The target is a DUF3107 family protein from Corynebacterium.

Target sequence: MSVDIKIGFVGSQRELAIASREERDALNNKISAALTADGESVLELDDTVGHRYLIRTSRIAWVEVGEGHSRQVGFIGN

Starting nanobody, numbered sequentially along the chain: QVKLQESGGGLVQPGGSLRLSCASSVPLSSLDAMGWYRQAPGKQRELVAGIYSDGSTKYADSVKGRFTISRDDAKNTVFLQMNSLTTEDTAVYYCNAIEPRGGASFSYWGQGTQVTVSS

Computed backbone of the complex, before any changes:
């Protein structure tokens, strides 16, 4: 099972969704630490196929951590 | 990166029809899916209809049989044909696109178009 991470960006109409193999609690802790860090900081996330995402925390507006889906495209409200 | 522009909203009487359009700044072949969400005042945004790159479609139960989603790859545009409209269809309709990035994806939203069904 993967954990879905959805990230909204400041001043942008786009969202990034990442499927992660990390444990939900570990992800919550890492994300919370990155969002509360002083100054310039980078949130690092790995997806299930080996890509690493380096995200400048000053550009993050919000993060959602949720249960993954079997399809890559996650339309809400089947 | 992906810009979405909705059009076709407006005021219509119950029982009427509207067709919404969503133009994409990129080829639809570069997207996993496009779709329409709507949000009425005081309610959560809900999926209305989606169309995947393989042509398969998905509809909310409340719109099945009345709404049809389609795509025109040559125009980089997705359409939502809305028939038999009721006042409960009144909402802002948002276009959404999913751009794949391996084990991740970007989701893009348009600014929305108002649909008002009123006598």
């Amino acid at each position: 099972m993967s954990v879905d991470i959805k990230i909204g960006f400041v001043g942008s109409q786009r969202e990034l969704a990442i499927a992660s193999r990390e444990e939900r609690d570990a992800l919550n802790n890492k994300i919370s630490a990155a969002l509360t860090a002083d100054g310039e900081s980078v949130l690092e996330l790995d997806d299930t196929v080996g890509h690493r995402y380096l995200i400048r925390t000053s550009r993050i507006a919000w993060v959602e951590v949720g249960e993954g889906h079997s399809r890559q495209v996650g339309f809400i409200g089947n | 990166q992906v810009k979405l522009q909705e059009s076709g909203g407006g005021l219509v009487q119950p029982g009427g029809s509207l067709r919404l359009s969503c133009a994409s700044s990129v080829p639809l072949s570069s997207l996993d899916a496009m779709g329409w969400y709507r949000q009425a005042p005081g309610k959560q945004r809900e999926l209305v209809a989606g169309i995947y790159s393989d042509g398969s479609t998905k509809y909310a139960d409340s719109v099945k049989g009345r709404f049809t989603i389609s795509r025109d790859d040559a125009k980089n545009t997705v359409f939502l044909q809305m028939n038999s409209l009721t006042t409960e269809d009144t909402a802002v309709y948002y276009c959404n696109a999913i751009e794949p990035r391996g084990g991740a994806s970007f989701s893009y939203w348009g600014q929305g178009t108002q649909v008002t069904v009123s006598s």

All structures and binding effects described here were predicted by computation, and none was measured.

## Variant 1: G102->V + S107->Y

In the binder's CDR3, G102 grazed target D47, V49 and H51, while S107 paired backbone to backbone with target E15. With both swaps, the predicted hold on the target tightened, and this variant became the template, the design to build on and compare against.

V102 packed against target V49 and H51. Y107 kept the backbone pairing, lay against target K6 and A17, and hydrogen-bonded to the backbone of target G74. The larger side chains probably buried enough surface to outweigh contacts lost with target D47 and Y53.

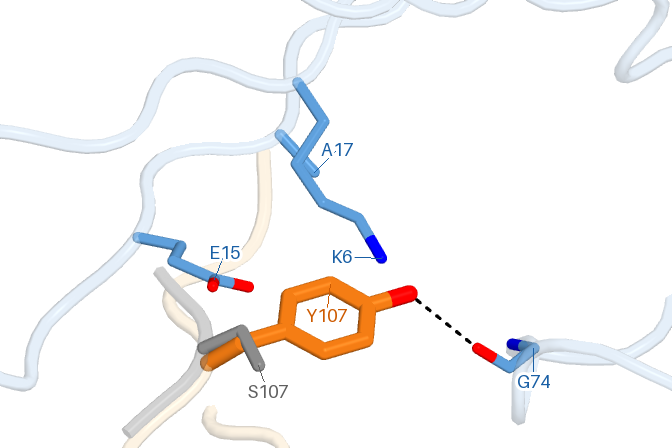
S107->Y near target K6, E15, A17 and G74, with the old side chain gray, the new one orange and target residues blue. Each close-up shows one of several predicted models, with close polar atoms joined by dashes; only those that persist from model to model count as bonds in the text.

## Variant 2: K58->T + A104->V

K58, in CDR2, rested on target N78, and A104, in CDR3, on target I18. When the swaps were modeled, the complex was strongly destabilized. No reliable pose emerged, but branched valine may have crowded a space suited to alanine.

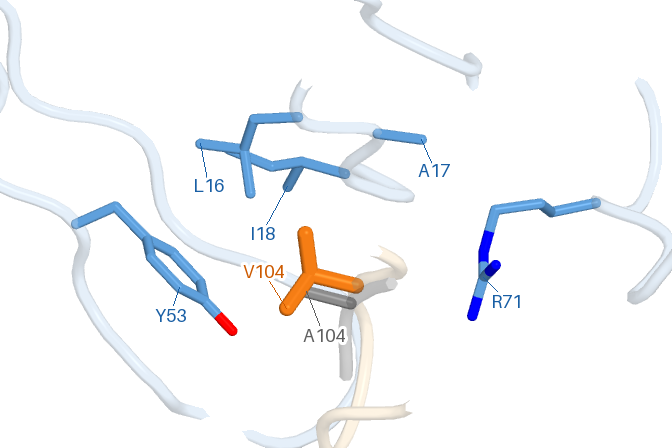
A104->V near target L16, A17, I18, Y53 and R71.

## Variant 3: K58->R + Y107->K

K58 touched target N78, and Y107 reached target K6, E15, A17 and G74. Predicted affinity fell far below the template's, leaving the pose uncertain. Arginine preserved the charge at 58, so suspicion fell more on losing the ring at 107.

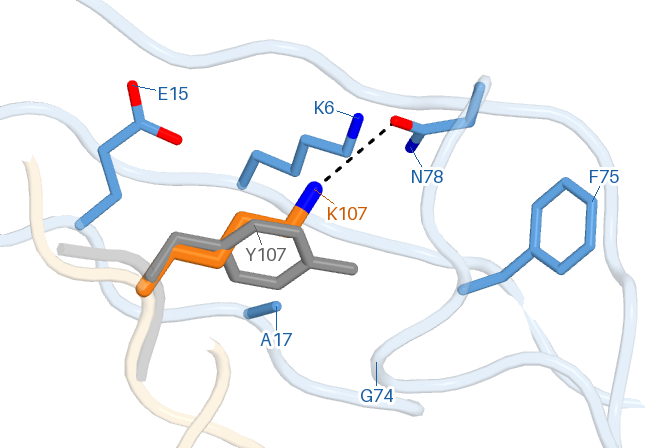
Y107->K near target K6, E15, A17, G74, F75 and N78.

## Variant 4: G103->Y + F106->W

In CDR3, G103 paired with the backbone of target A19, and F106 lay against target R14 and L16. The modeled grip loosened sharply, with no dependable pose. Either enlargement could have pushed the loop off the target strand.

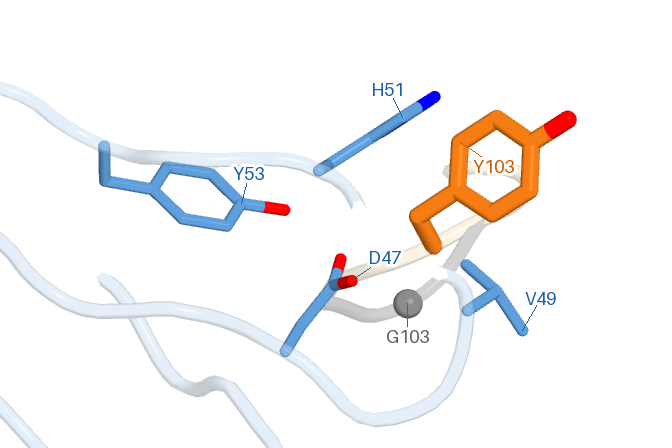
G103->Y near target D47, V49, H51 and Y53.

## Variant 5: F106->D + Y107->Q

These neighboring rings covered target R14 and L16, and target K6 and A17, respectively. Modeling the swaps greatly destabilized the complex and left its arrangement unresolved. Smaller polar side chains probably could not replace the aromatic packing.

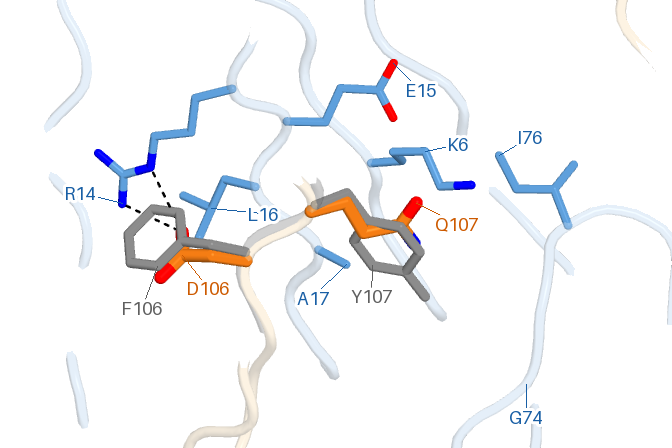
F106->D + Y107->Q near target K6, R14, E15, L16, A17 and G74.

## Variant 6: S105->L + Y107->S

S105, in CDR3, paired with the backbone of target A17, which Y107's ring also touched. Predicted affinity decreased, and no clear pose formed. Restoring serine at 107 may have surrendered useful packing, though leucine's effect could not be separated.

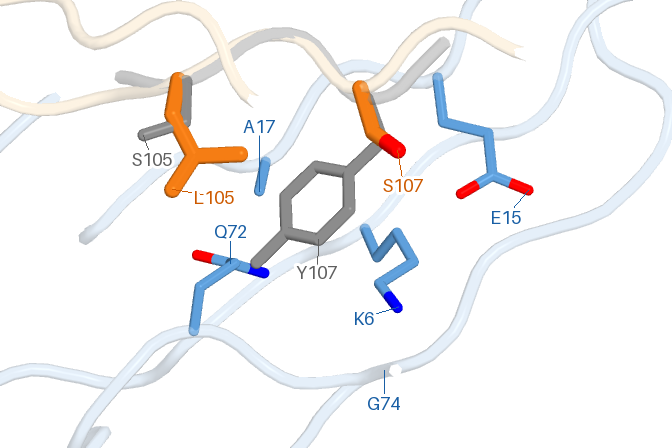
S105->L + Y107->S near target K6, E15, A17, Q72 and G74.

## Variant 7: K58->E + V102->G

K58 sat against target N78, and V102 against target V49 and H51. With these swaps, the computed hold loosened. Without a trustworthy pose, neither the charge reversal nor the lost valine could be singled out.

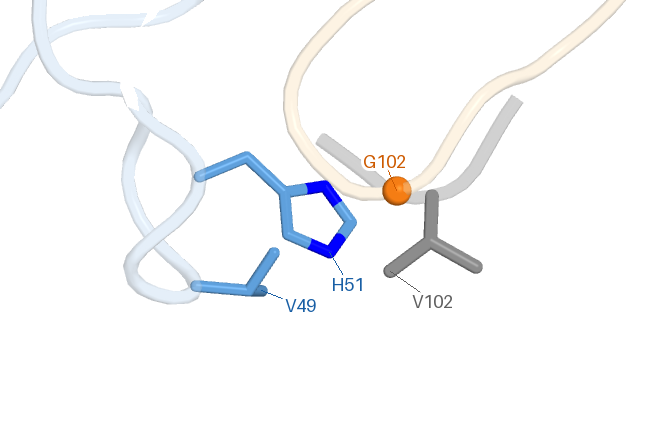
V102->G near target V49 and H51.

## Variant 8: N96->F + G103->L

N96, at the base of CDR3, brushed target F75, while G103 bonded to the backbone of target A19. The modeled complex was severely destabilized and had no settled pose. This was another loss involving a side chain at 103, hinting that the loop needed glycine's small size or flexibility.

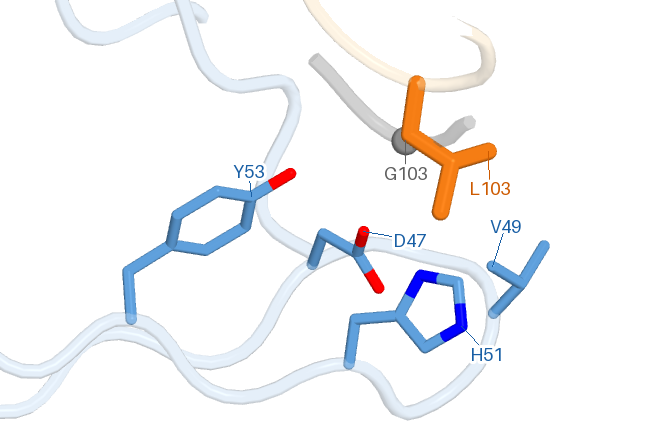
G103->L near target D47, V49, H51 and Y53.

## Variant 9: K58->E + P100->R

K58 leaned on target N78, whereas P100, in CDR3, had no lasting target contact. Predicted affinity increased, making this the new template.

E58 only skimmed target F75 and I76, and R100 skimmed F75. Binder Y52 gained a hydrogen bond to that residue's backbone, while V102 lost target H51 and Y107 lost target K6. These contacts did not readily explain the gain, though removing proline may have freed the loop.

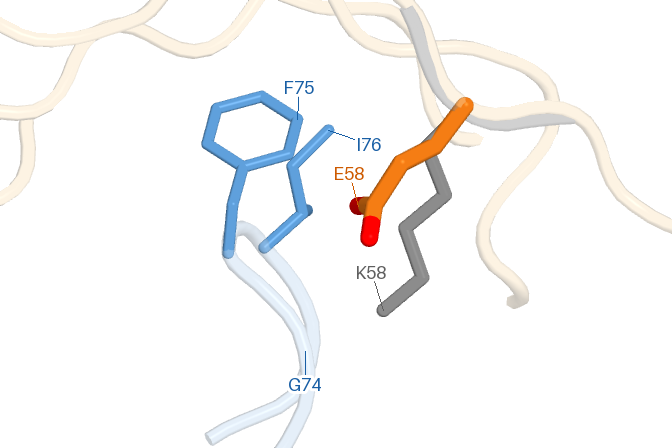
K58->E near target G74, F75 and I76, with the old binder laid onto the new pose.

## Variant 10: Y52->V + F106->M

Y52, in CDR2, packed on target F75 and bonded to its backbone, while F106 covered target R14 and L16. With the swaps, the predicted hold tightened, and both were carried forward.

V52 met target I76, M106 kept phenylalanine's partners, and binder E58 settled against target G74. Compact valine may have left more room for the target's tail, and flexible methionine may have fitted the strand more closely.

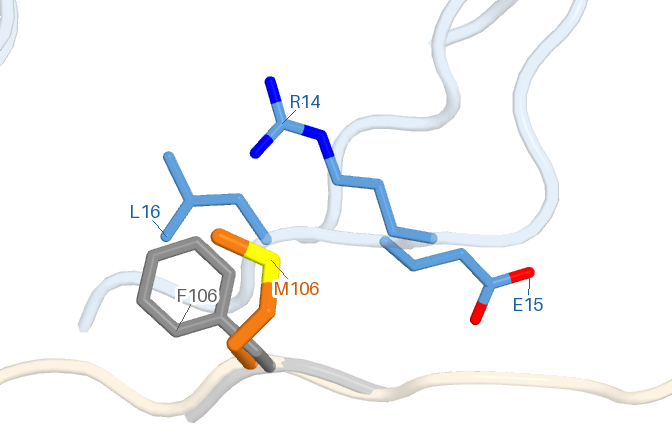
F106->M near target R14, E15 and L16.

## Variant 11: V52->Y + V102->G

V52 touched target I76, and V102 touched target V49. When these reversions were modeled, the complex was destabilized.

The pose shifted: Y52 returned to target F75, and binder E58 lost target G74 and F75. G102 made only glancing contact. New hydrogen bonds, including one from the backbone of binder G103 to target D47, apparently did not compensate.

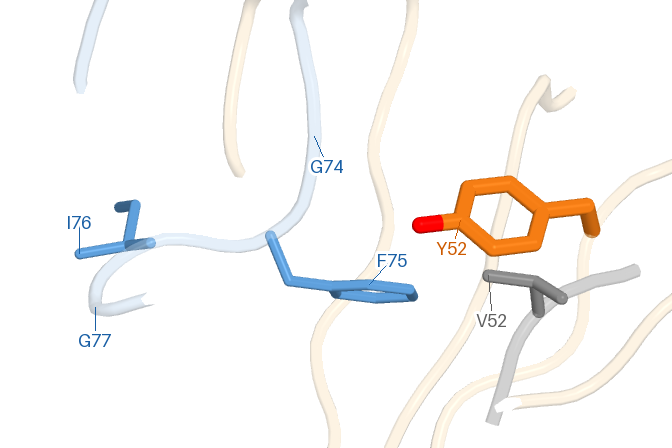
V52->Y near target G74, F75, I76 and G77.

## Variant 12: V52->Y + R101->F

V52 rested on target I76, while R101, in CDR3, had no persistent partner. Predicted affinity dropped below the template's.

F101 found no partner either. Y52 again packed on target F75, the pose moved, and binder E58 left target G74. The repeated pattern suggested that tyrosine at 52 seated the tail less favorably.

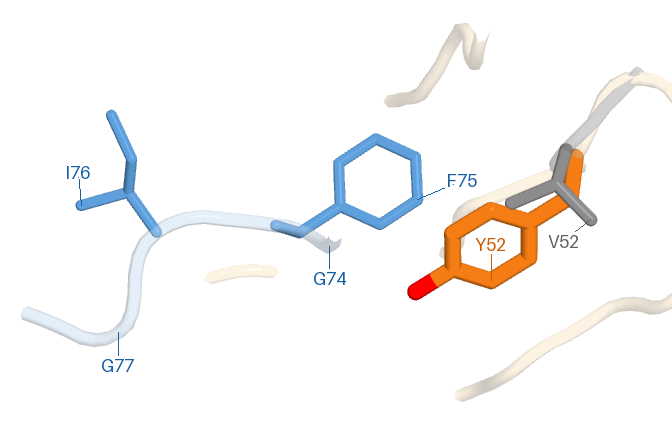
V52->Y near target G74, F75, I76 and G77.

## Variant 13: V102->G + G103->Y

V102 packed against target V49, and G103 paired with target A19. The computed hold loosened drastically, with no credible pose. A glycine next door apparently could not make room for a ring at 103.

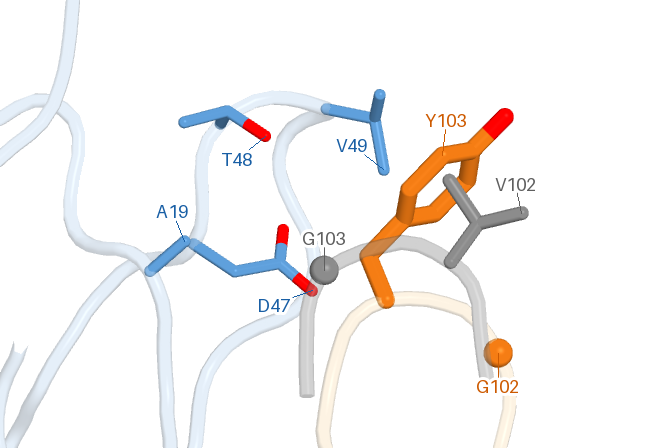
V102->G + G103->Y near target A19, D47, T48 and V49.

## Variant 14: R101->F + V102->G

R101 lacked a steady contact, and V102 lay on target V49. When the swaps were modeled together, the complex was stabilized, and this became the template.

F101 now packed against target L16 and Y53, and the backbone of G103 bonded to target D47. Each swap had lost when paired with V52->Y, pointing to that tyrosine as the liability. Glycine at 102 may also have let the loop turn F101 toward this hydrophobic patch.

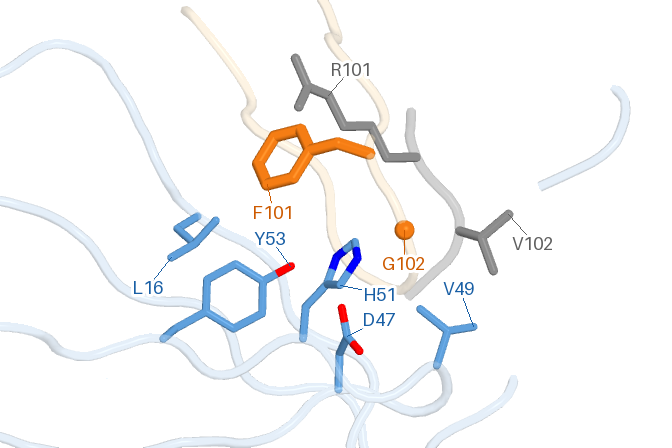
R101->F + V102->G near target L16, D47, V49, H51 and Y53.

## Variant 15: I98->F + M106->I

I98, in CDR3, packed on target F75, and M106 on target R14 and L16. Predicted affinity decreased steeply.

F98 merely brushed target N78, I106 hardly reached the strand, and binder F101 lost target L16 and Y53. Both replacements were hydrophobic, so shape was the likely problem.

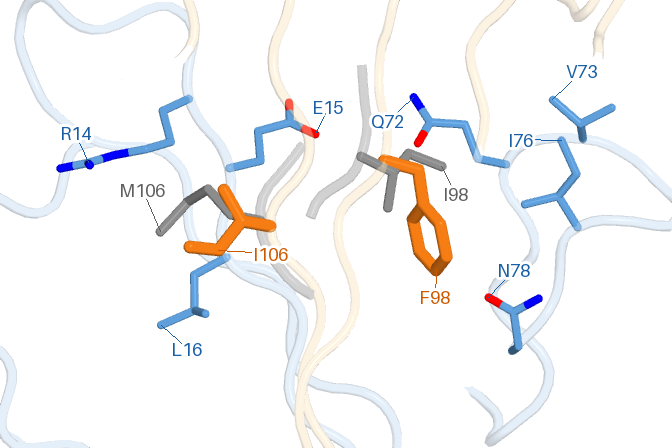
I98->F + M106->I near target R14, E15, L16, V73, I76 and N78.

## Variant 16: E58->M + G103->T

E58 touched target I76 and bonded to its backbone, while G103 bonded to target A19 and D47. The predicted hold became much looser.

M58 packed on target F75, but methionine could not replace glutamate's hydrogen bond. T103 contacted target D47 and V49 but lost the pairing with A19, and binder F101 left target Y53. The loop had probably been displaced.

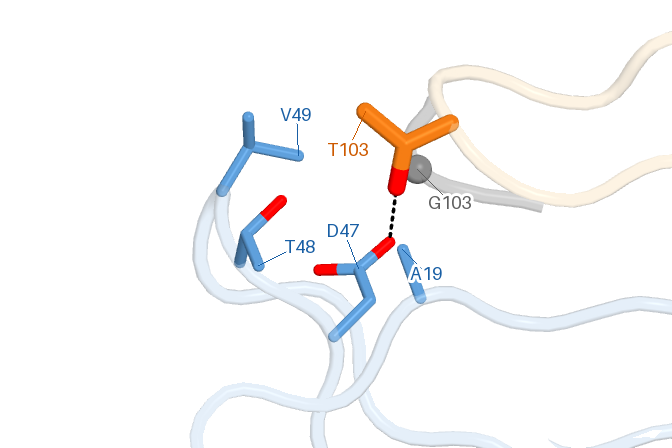
G103->T near target A19, D47, T48 and V49.

## Variant 17: G103->K + M106->F

G103 held target A19 and D47 through its backbone, and M106 covered target R14 and L16. The modeled complex was heavily destabilized, its pose undetermined. Earlier templates had tolerated F106, making lysine the likelier cause despite its potential attraction to target D47.

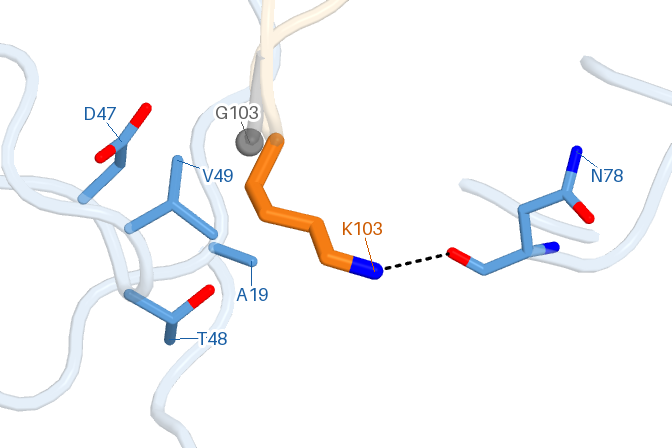
G103->K near target A19, D47, T48 and V49.

## Variant 18: G50->L + F101->L

G50, in CDR2, grazed target F75, while F101 lay against target L16 and Y53. Computed affinity decreased relative to the template.

L50 packed on target F75. L101 kept target Y53 and gained backbone hydrogen bonds to it and to H51, but lost L16. Leucine may have been too small to span the patch, although crowding at 50 was also possible.

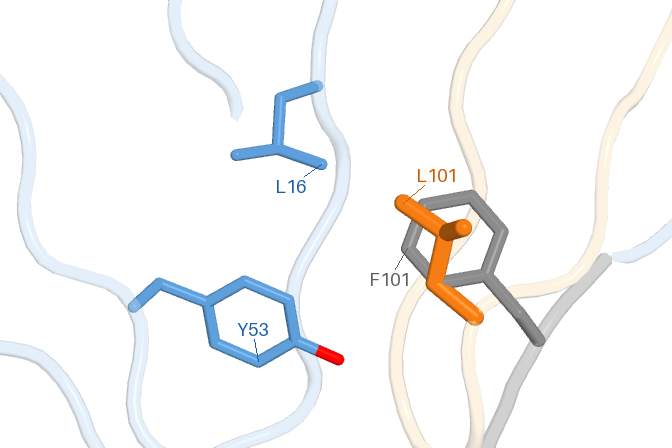
F101->L near target L16 and Y53.

## Variant 19: I98->V + A104->V

I98 touched target F75, and A104 nestled against target I18 and Y53. The predicted hold loosened greatly, and no firm pose remained. Valine at 104 again accompanied a large loss, consistent with a tight space, though shortening 98 could also have mattered.

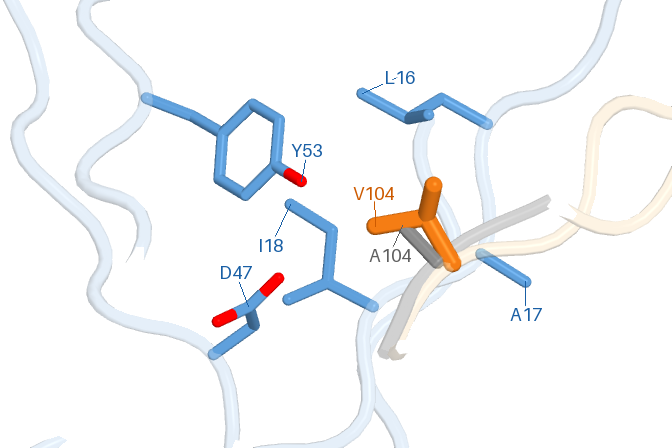
A104->V near target L16, A17, I18, D47 and Y53.

## What the predictions favor

Variant 14 was the best design, carrying Y52->V + K58->E + P100->R + R101->F + F106->M + S107->Y. Its predicted binding was far better than the starting nanobody's, with moderate confidence in the interface.

Final sequence: QVKLQESGGGLVQPGGSLRLSCASSVPLSSLDAMGWYRQAPGKQRELVAGIVSDGSTEYADSVKGRFTISRDDAKNTVFLQMNSLTTEDTAVYYCNAIERFGGASMYYWGQGTQVTVSS

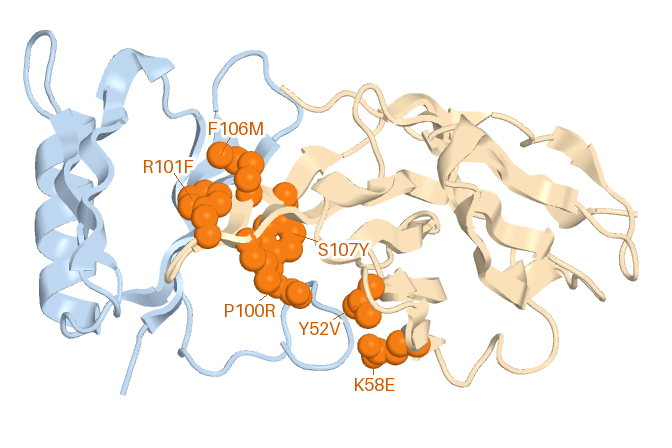
The final complex, with the target pale blue, the binder pale orange and side chains that differ from the start as orange spheres.

The predictions favored a binder that ran along the target's exposed strand, with G103, S105, Y107 and W109 pairing backbone to backbone with target A19, A17, E15 and Q13. Around that pairing, they preferred an aromatic ring at binder 101 against target L16 and Y53, a flexible hydrophobic chain at 106 against target R14 and L16, and tyrosine at 107 against target A17 and V73.

The other anchor was target F75, cradled by binder A33, Y37, L47, V52 and I98. Here the models preferred compact hydrophobic side chains at 52 and 98, with glutamate at 58 bonding to the backbone of target I76.

Above all, the predictions argued against enlarging binder G103 or A104. They also disfavored aspartate or isoleucine at 106, loss of the ring at 107, and tyrosine at 52. Because every swap was tested with a partner, these preferences for single positions remained inferences.